Biochemist: The target is an HPt domain-containing protein from Clostridia.

Target sequence: MDLNTILELKGAGVDIEGALRRFSGNSVLYEKFLKKFLTDSTFSQITKAFEGENREDALMATHTLKGVTANLGMDRLFNISSFMVDHIRADRFDEAAGAYPELEKAYKEICRILAND

Starting antibody Fv: VH: QVQLVQSGAEVKKPGASVKVSCKGSGYTFNRGFLHWVRQAPGQRLEWIGEIDSNEAYPYYNQKFKGRVTLTVDISASTAYMELSSLRSEDTAVYYCARDEYRKDKYNIIWVWGQGTLVTVSS VL: DVVMTQSPLSLPVTPGEPASISCRSSQSLVGYKGKNRLNWYLQKPGQSPQLLIYGASNRASGVPDRFSGSGSGTDFTLKISRVEAEDVGVYYCMQSKQLAYTFGQGTKVEIK

Predicted starting complex, target first:
Amino acid sequence: MDLNTILELKGAGVDIEGALRRFSGNSVLYEKFLKKFLTDSTFSQITKAFEGENREDALMATHTLKGVTANLGMDRLFNISSFMVDHIRADRFDEAAGAYPELEKAYKEICRILAND
Amino acid sequence: QVQLVQSGAEVKKPGASVKVSCKGSGYTFNRGFLHWVRQAPGQRLEWIGEIDSNEAYPYYNQKFKGRVTLTVDISASTAYMELSSLRSEDTAVYYCARDEYRKDKYNIIWVWGQGTLVTVSS
Amino acid sequence: DVVMTQSPLSLPVTPGEPASISCRSSQSLVGYKGKNRLNWYLQKPGQSPQLLIYGASNRASGVPDRFSGSGSGTDFTLKISRVEAEDVGVYYCMQSKQLAYTFGQGTKVEIK
Repeated sequence: MDLNTILELKGAGVDIEGALRRFSGNSVLYEKFLKKFLTDSTFSQITKAFEGENREDALMATHTLKGVTANLGMDRLFNISSFMVDHIRADRFDEAAGAYPELEKAYKEICRILAND
Repeated sequence: QVQLVQSGAEVKKPGASVKVSCKGSGYTFNRGFLHWVRQAPGQRLEWIGEIDSNEAYPYYNQKFKGRVTLTVDISASTAYMELSSLRSEDTAVYYCARDEYRKDKYNIIWVWGQGTLVTVSS
Repeated sequence: DVVMTQSPLSLPVTPGEPASISCRSSQSLVGYKGKNRLNWYLQKPGQSPQLLIYGASNRASGVPDRFSGSGSGTDFTLKISRVEAEDVGVYYCMQSKQLAYTFGQGTKVEIK
């Protein structure tokens, strides 16, 4: 992964050093999972769940994204998905859905950076 | 009975900070958010933010982001709101309030503290 | 932010007569499962706000049945069938559809 991509990820709020510690310094494995993130269906599942007002699917998909982004150090996506999980569990579905535009913006930024590799 | 008791009135100068406490009692409820709401003299109620009492994650009204900090001390059943860089227009009564999930799928704010008057004057 | 607009802002009433307060939102408050996220509060003189109505039309526990709420979408009404002296104070509508939660300006109800 080149230096420009690293700098853009850090500018987008990715804690690369923290994520590498979780990967035991295995930068090859970390990069593999970053590339796998581009093809992961979790975000599209979130979109479908909110469009369909499906509380259980929304909870499952946002919780999955929360876990993936925590491991990869994607702090902005982690914080927004954590907000969504908390509010869905509290039966505050509308408040969670209101964060979807912010989640989408952050997701597309990360995907743009990773796809320019 | 669920009850919220707030700290006493404060008088502050512009530029200072204030920290208001909100102690809960009688709670047997599993989940909820603690909310902070203020009311300047003769003005409408204004929502400041909320904090999840279980995970201590605060969420703020953007109008206050950068000046307000919400925290909880779970072991003391006490929430705190700190407002910094005070201005005269921050003179208001500050309320904490607790929501409750209801089985009819409404999450409602229904238990309020007695209010804490914060006066900011030169 | 969702703008909440109440009318009237001042409502002098005679005890025993009906009162009606209007609340309008700048966008629909219809949320999950078709539920209206509109609440009504009363703040009596010198007191904290107290919940009267939630979900547009549901009376909170202990609220007398002379209070009723109605409406859907963007237009809501609180009615008091027969005003009593203890009903004086400022009435607020509040939307809980999205954060930040927002309140109307208030309607001051007082005995004339």

Structural biologist: All structures and binding outcomes here are predictions, with no measurements behind them.

Biochemist: Numbering each chain sequentially, with H: for heavy, L: for light and no prefix for the target, what do H:Y59N and L:Y32P do?

Structural biologist: H:Y59 rests on F83, while L:Y32 lies against E53 and F93 and has a backbone hydrogen bond with D94. The pair gives a predicted loss. No reliable pose emerges, but removing two aromatic rings probably costs packing.

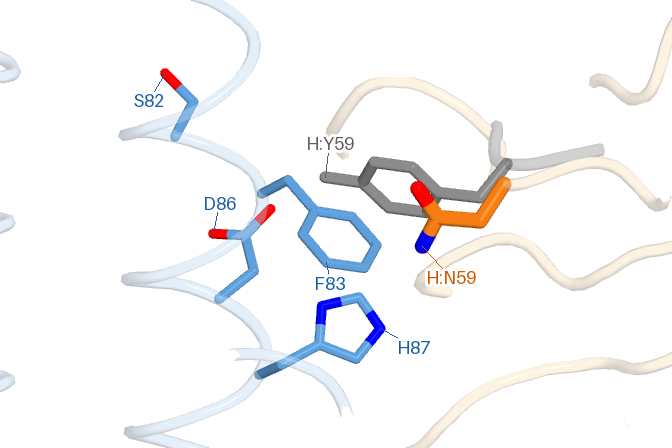
H:Y59N overlaid on the earlier pose, with the old side chain gray, the new one orange and target S82, F83, D86 and H87 blue. Only one of the repeated predictions is pictured each time, with dashes for its possible hydrogen bonds; only those that persist from model to model count as bonds in the text.

Biochemist: What about H:Y57T, H:Y59K and L:S96Y?

Structural biologist: H:Y57 grazes D86, H:Y59 meets F83, and L:S96 just reaches E95. The predicted loss is large, and the binding geometry becomes uncertain. Lysine may be a poor partner for the F83 ring, though either accompanying replacement could contribute.

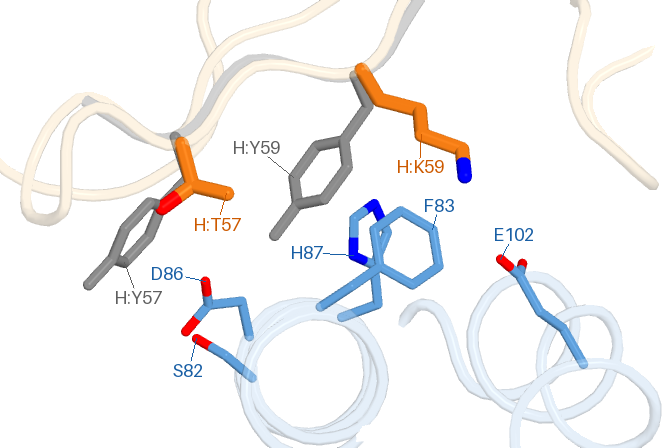
H:Y59K and H:Y57T with target S82, F83, D86, H87 and E102.

Biochemist: And H:F33I with L:Y32N?

Structural biologist: H:F33, in CDR-H1, sits against H87 and R92, and L:Y32, in CDR-L1, contacts E53, F93 and D94. This brings a large predicted loss. The variant cannot be placed reliably; I suspect flat rings cover these surfaces better than smaller side chains do.

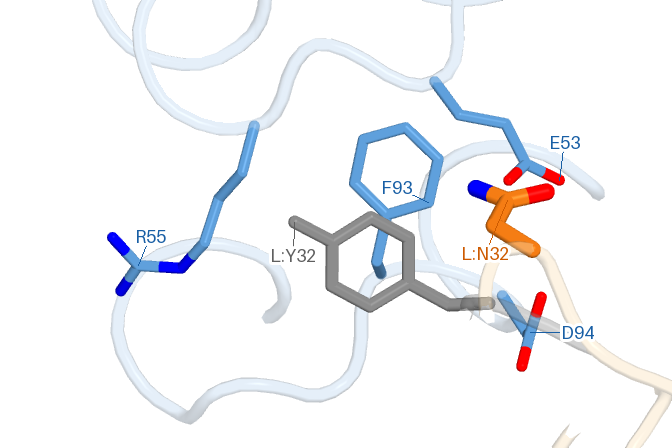
L:Y32N overlaid on the earlier pose, with target E53, R55, F93 and D94.

Biochemist: How do H:R31K and L:L99G fare?

Structural biologist: H:R31 has no lasting target contact, whereas L:L99 in CDR-L3 nestles against F83 and E95. A large predicted loss follows, without a dependable pose. Glycine is the likelier cause, since it removes the packing side chain and may loosen the loop.

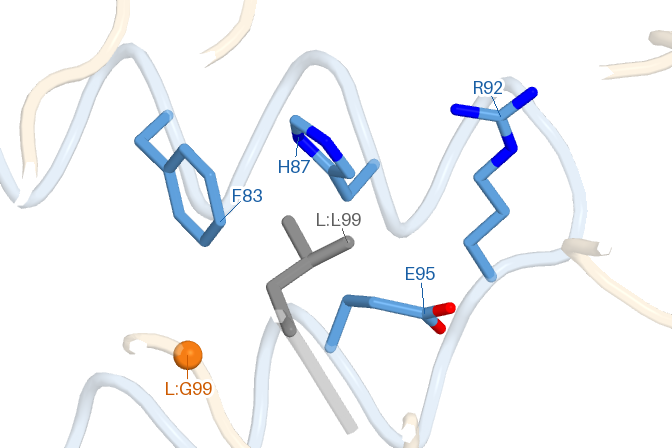
L:L99G with target F83, H87, R92 and E95.

Biochemist: What happens with H:F33Y, H:E50Q and L:S96P?

Structural biologist: H:F33 touches H87 and R92, H:E50 hydrogen-bonds to H87, and L:S96 skims E95. Together the replacements cause a large predicted loss. The new contacts are unclear, so an added hydroxyl, a missing charge or a proline-constrained loop could each be responsible.

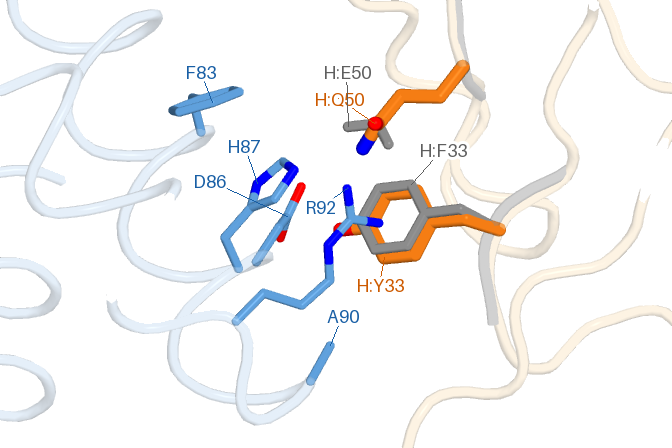
H:F33Y and H:E50Q overlaid on the earlier pose, with target F83, D86, H87, A90 and R92.

Biochemist: And H:E55D with H:Y59R, both in CDR-H2?

Structural biologist: H:E55 lies near the similarly charged D86, and H:Y59 covers F83. The result is a large predicted loss, with no settled pose. Aspartate keeps the negative charge, while arginine puts a charge where a neutral ring may fit better.

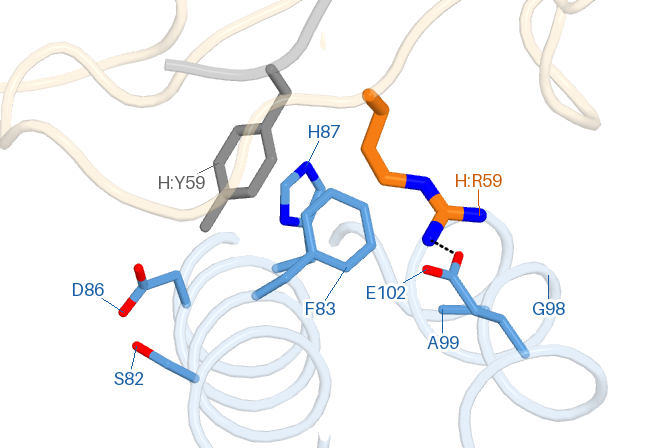
H:Y59R with target S82, F83, D86, H87, G98, A99 and E102.

Biochemist: What do H:N30S, H:Y101N and L:K97R do?

Structural biologist: H:N30 has no regular target partner, H:Y101 leans on A90, and L:K97 on D94. Predicted binding is essentially unchanged, so the starting design remains the incumbent. H:S30 stays free, L:R97 still meets D94, and H:N101 gives up A90, suggesting that contact matters little.

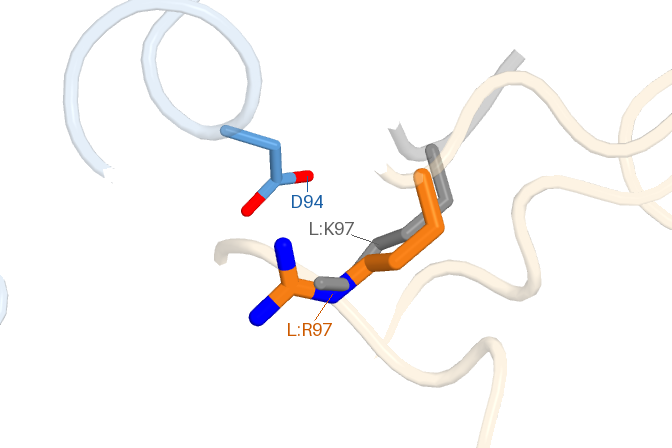
L:K97R with target D94.

Biochemist: How about H:Y101R with H:K105G?

Structural biologist: Both are in CDR-H3, where H:Y101 touches A90 and H:K105 makes no consistent contact. This variant yields a predicted gain and becomes the incumbent. H:R101 packs against D91, forms a salt bridge with it and hydrogen-bonds to its backbone. Pairing with that acidic loop residue probably explains the gain, although H:G105, still out of contact, might help by changing the loop's flexibility.

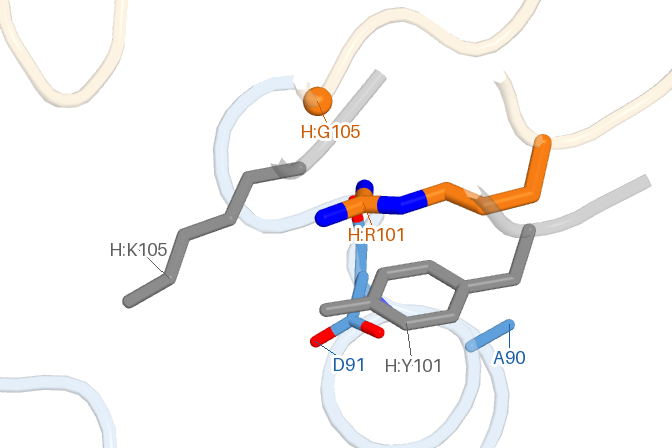
H:Y101R and H:K105G with target A90 and D91.

Biochemist: With those carried forward, what do H:E55I and H:N107L do?

Structural biologist: In this incumbent, H:E55 brushes D86, while H:N107 hydrogen-bonds to the D91 backbone and lies against R92. There is a large predicted loss and no trustworthy pose. Leucine's side chain cannot make that hydrogen bond, which is one plausible cause.

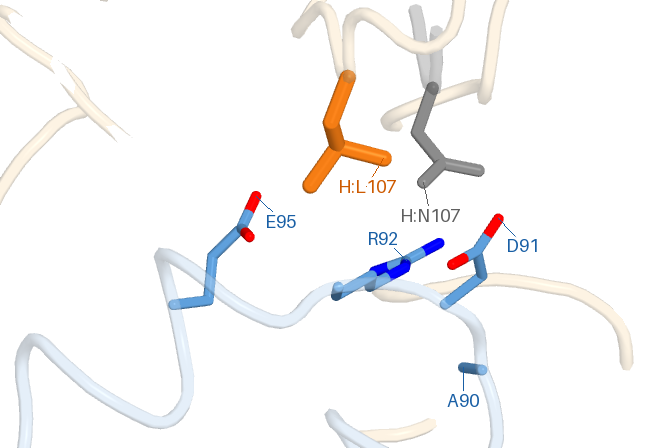
H:N107L with target A90, D91, R92 and E95.

Biochemist: And H:F33E with L:R37Y?

Structural biologist: H:F33 supports H87 and R92, and L:R37 forms a salt bridge with D94. Replacing both produces a large predicted loss. The new arrangement is uncertain, but glutamate lacks the ring and tyrosine lacks the positive charge, so both interactions probably suffer.

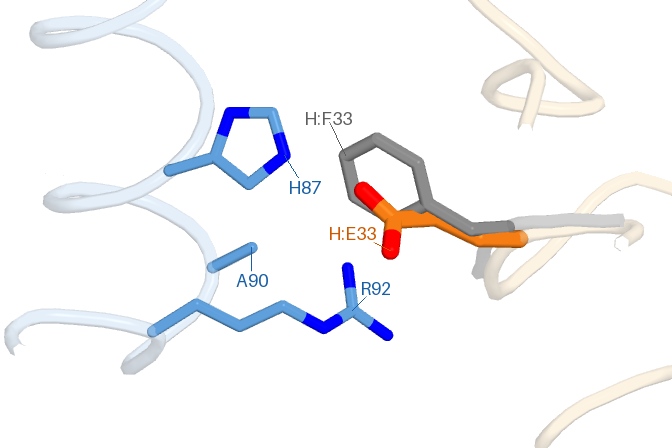
H:F33E overlaid on the earlier pose, with target H87, A90 and R92.

Biochemist: What of H:F33S with H:E50N?

Structural biologist: Both original residues engage H87, and H:F33 also meets R92. The predicted loss is again large. Without a credible pose, I can only infer that the shorter side chains leave H87 poorly packed and beyond hydrogen-bonding reach.

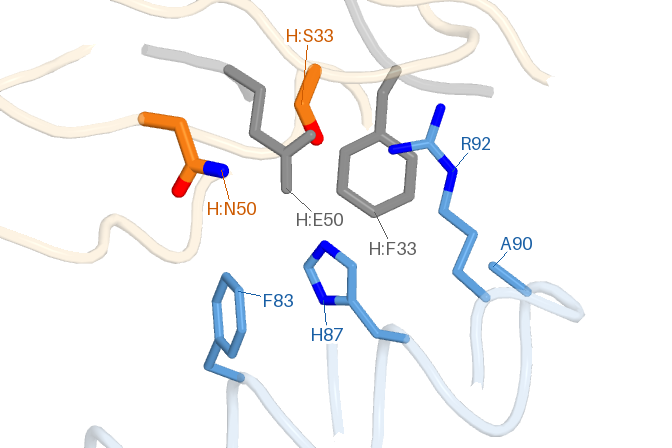
H:F33S and H:E50N with target F83, H87, A90 and R92.

Biochemist: How do H:Y57F, H:D99L and L:K35L fare?

Structural biologist: In the incumbent, H:Y57 hydrogen-bonds to N79, H:D99 has a salt bridge with R92, and L:K35 has no persistent contact. The outcome is a predicted gain, and all three pass into the new incumbent. H:L99 packs against R92, and the unchanged L:Y101 acquires a hydrogen bond to it, while H:F57 and L:L35 hold no stable contacts. Perhaps R92 is better served by nonpolar packing with polar partners nearby, but two polar interactions disappear and no single replacement can take the credit.

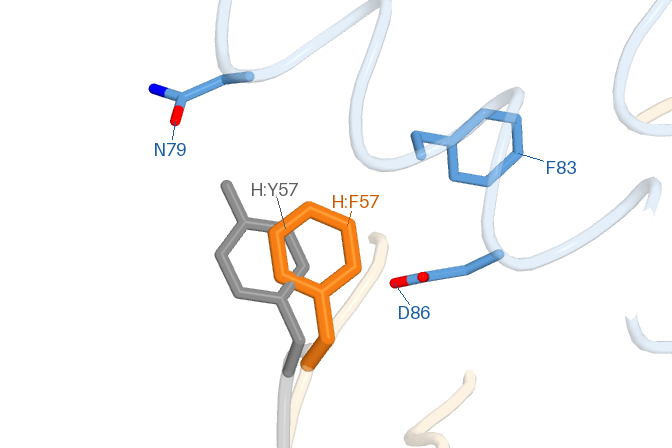
H:Y57F with target N79, F83 and D86.

Biochemist: From there, what about L:R37Y and L:Y101E?

Structural biologist: L:R37 pairs with D94, while L:Y101 hydrogen-bonds to R92 and E95 and packs against the latter. This variant shows a large predicted loss and cannot be positioned with confidence. Removing a positive charge and adding a negative one likely suits the acidic D94 and E95 poorly.

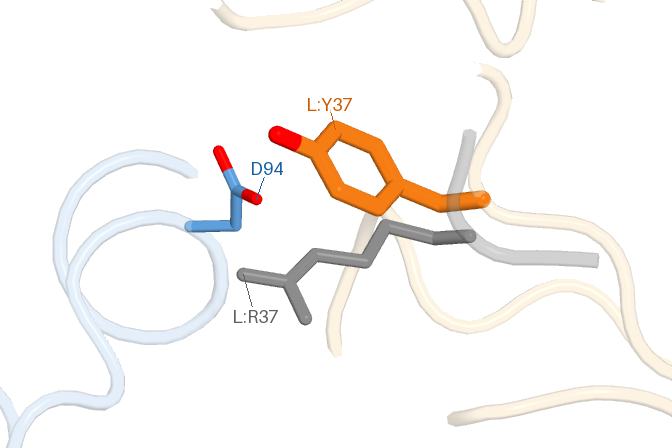
L:R37Y overlaid on the earlier pose, with target D94.

Biochemist: And H:N54K with H:E55I?

Structural biologist: H:N54 has no steady partner on the target, and H:E55 only grazes D86. The prediction is about level, so the incumbent stays. H:K54 finds no partner either, and H:I55 still grazes D86. Tolerance of isoleucine here points toward H:N107L in the earlier loss, though the surrounding sequence differs.

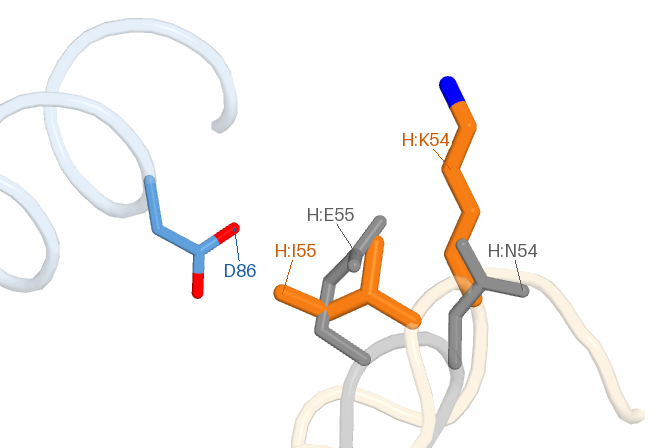
H:E55I and H:N54K with target D86.

Biochemist: What comes of H:P58A, H:D104P and H:N107L?

Structural biologist: Of the original residues, only H:N107 consistently engages the target, through the D91 backbone. A large predicted loss results, leaving the pose unresolved. That fits a need for the asparagine's hydrogen bond, although removing one proline and adding another could also reshape the loops.

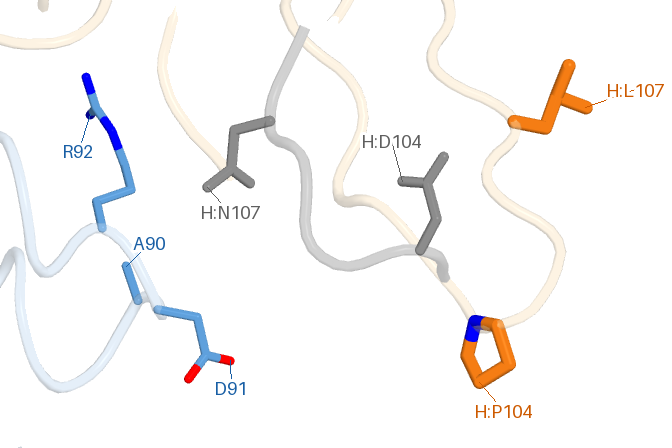
H:N107L and H:D104P overlaid on the earlier pose, with target A90, D91 and R92.

Biochemist: How about H:Y59W, H:L99W and L:G31H?

Structural biologist: H:Y59 contacts F83, H:L99 contacts R92, and L:G31 lightly touches E53 and D94. They give way to bulkier residues with a large predicted loss. Crowding is a reasonable guess, but there is no dependable pose to show it.

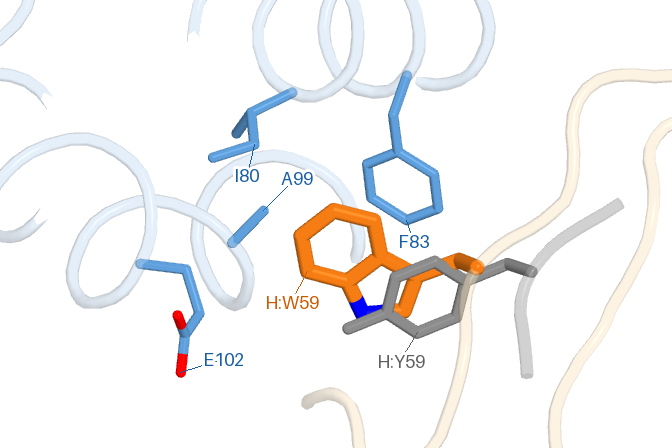
H:Y59W with target I80, F83, A99 and E102.

Biochemist: And H:L99G, L:G31N and L:L99G?

Structural biologist: H:L99 lies against R92, L:G31 skirts E53 and D94, and L:L99 meets F83 and E95. The predicted loss is large, and the contacts are uncertain. Stripping away both leucine side chains probably leaves gaps, consistent with the other variant containing L:L99G.

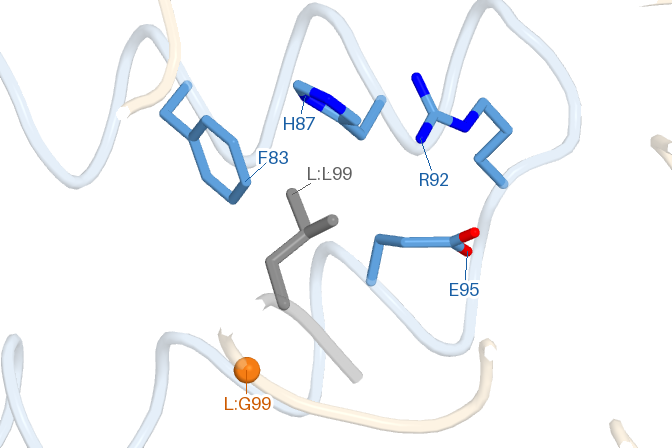
L:L99G overlaid on the earlier pose, with target F83, H87, R92 and E95.

Biochemist: Which design comes out best overall?

Structural biologist: The incumbent carrying H:Y57F, H:D99L, H:Y101R, H:K105G and L:K35L. It shows a large predicted gain over the start, with moderate confidence in its modelled interface.

Final sequence: VH: QVQLVQSGAEVKKPGASVKVSCKGSGYTFNRGFLHWVRQAPGQRLEWIGEIDSNEAFPYYNQKFKGRVTLTVDISASTAYMELSSLRSEDTAVYYCARLERRKDGYNIIWVWGQGTLVTVSS VL: DVVMTQSPLSLPVTPGEPASISCRSSQSLVGYKGLNRLNWYLQKPGQSPQLLIYGASNRASGVPDRFSGSGSGTDFTLKISRVEAEDVGVYYCMQSKQLAYTFGQGTKVEIK

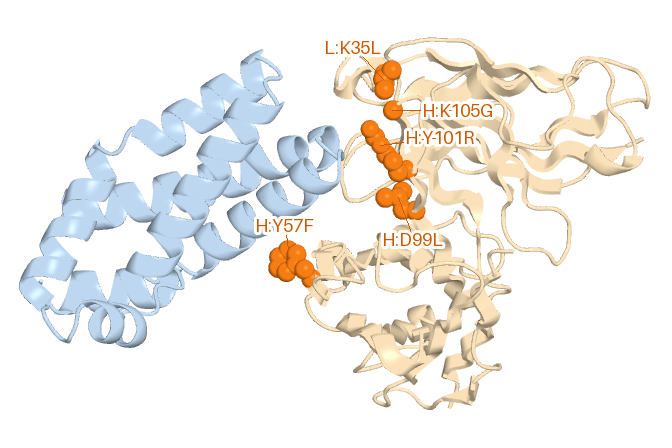
The whole final complex, with the target pale blue, the binder pale orange and side chains that differ from the start as orange spheres.

Biochemist: So what does this target want from a binder?

Structural biologist: The predictions favor close engagement of the D91 and R92 loop. D91 takes a positive charge from H:R101 and a hydrogen bond to its backbone from H:N107. R92 takes packing from H:F33 and H:L99, a salt bridge from H:E50 and a hydrogen bond from L:Y101.

On the flanking helices, they favor the aromatic H:F33 and acidic H:E50 at H87, and the H:Y59 ring and nonpolar L:L99 at F83. The L:Y32 ring covers F93 and nearby E53, the positive L:R37 pairs with D94, and L:Y101 hydrogen-bonds to E95.

Variants altering H:N30, H:N54, H:E55 or L:K97 can hold level. The predictions disfavor stripping the packing side chains, enlarging several together, or removing the polar partners of H87, D91 and D94. Since every variant combines replacements, these preferences for individual positions remain inferences.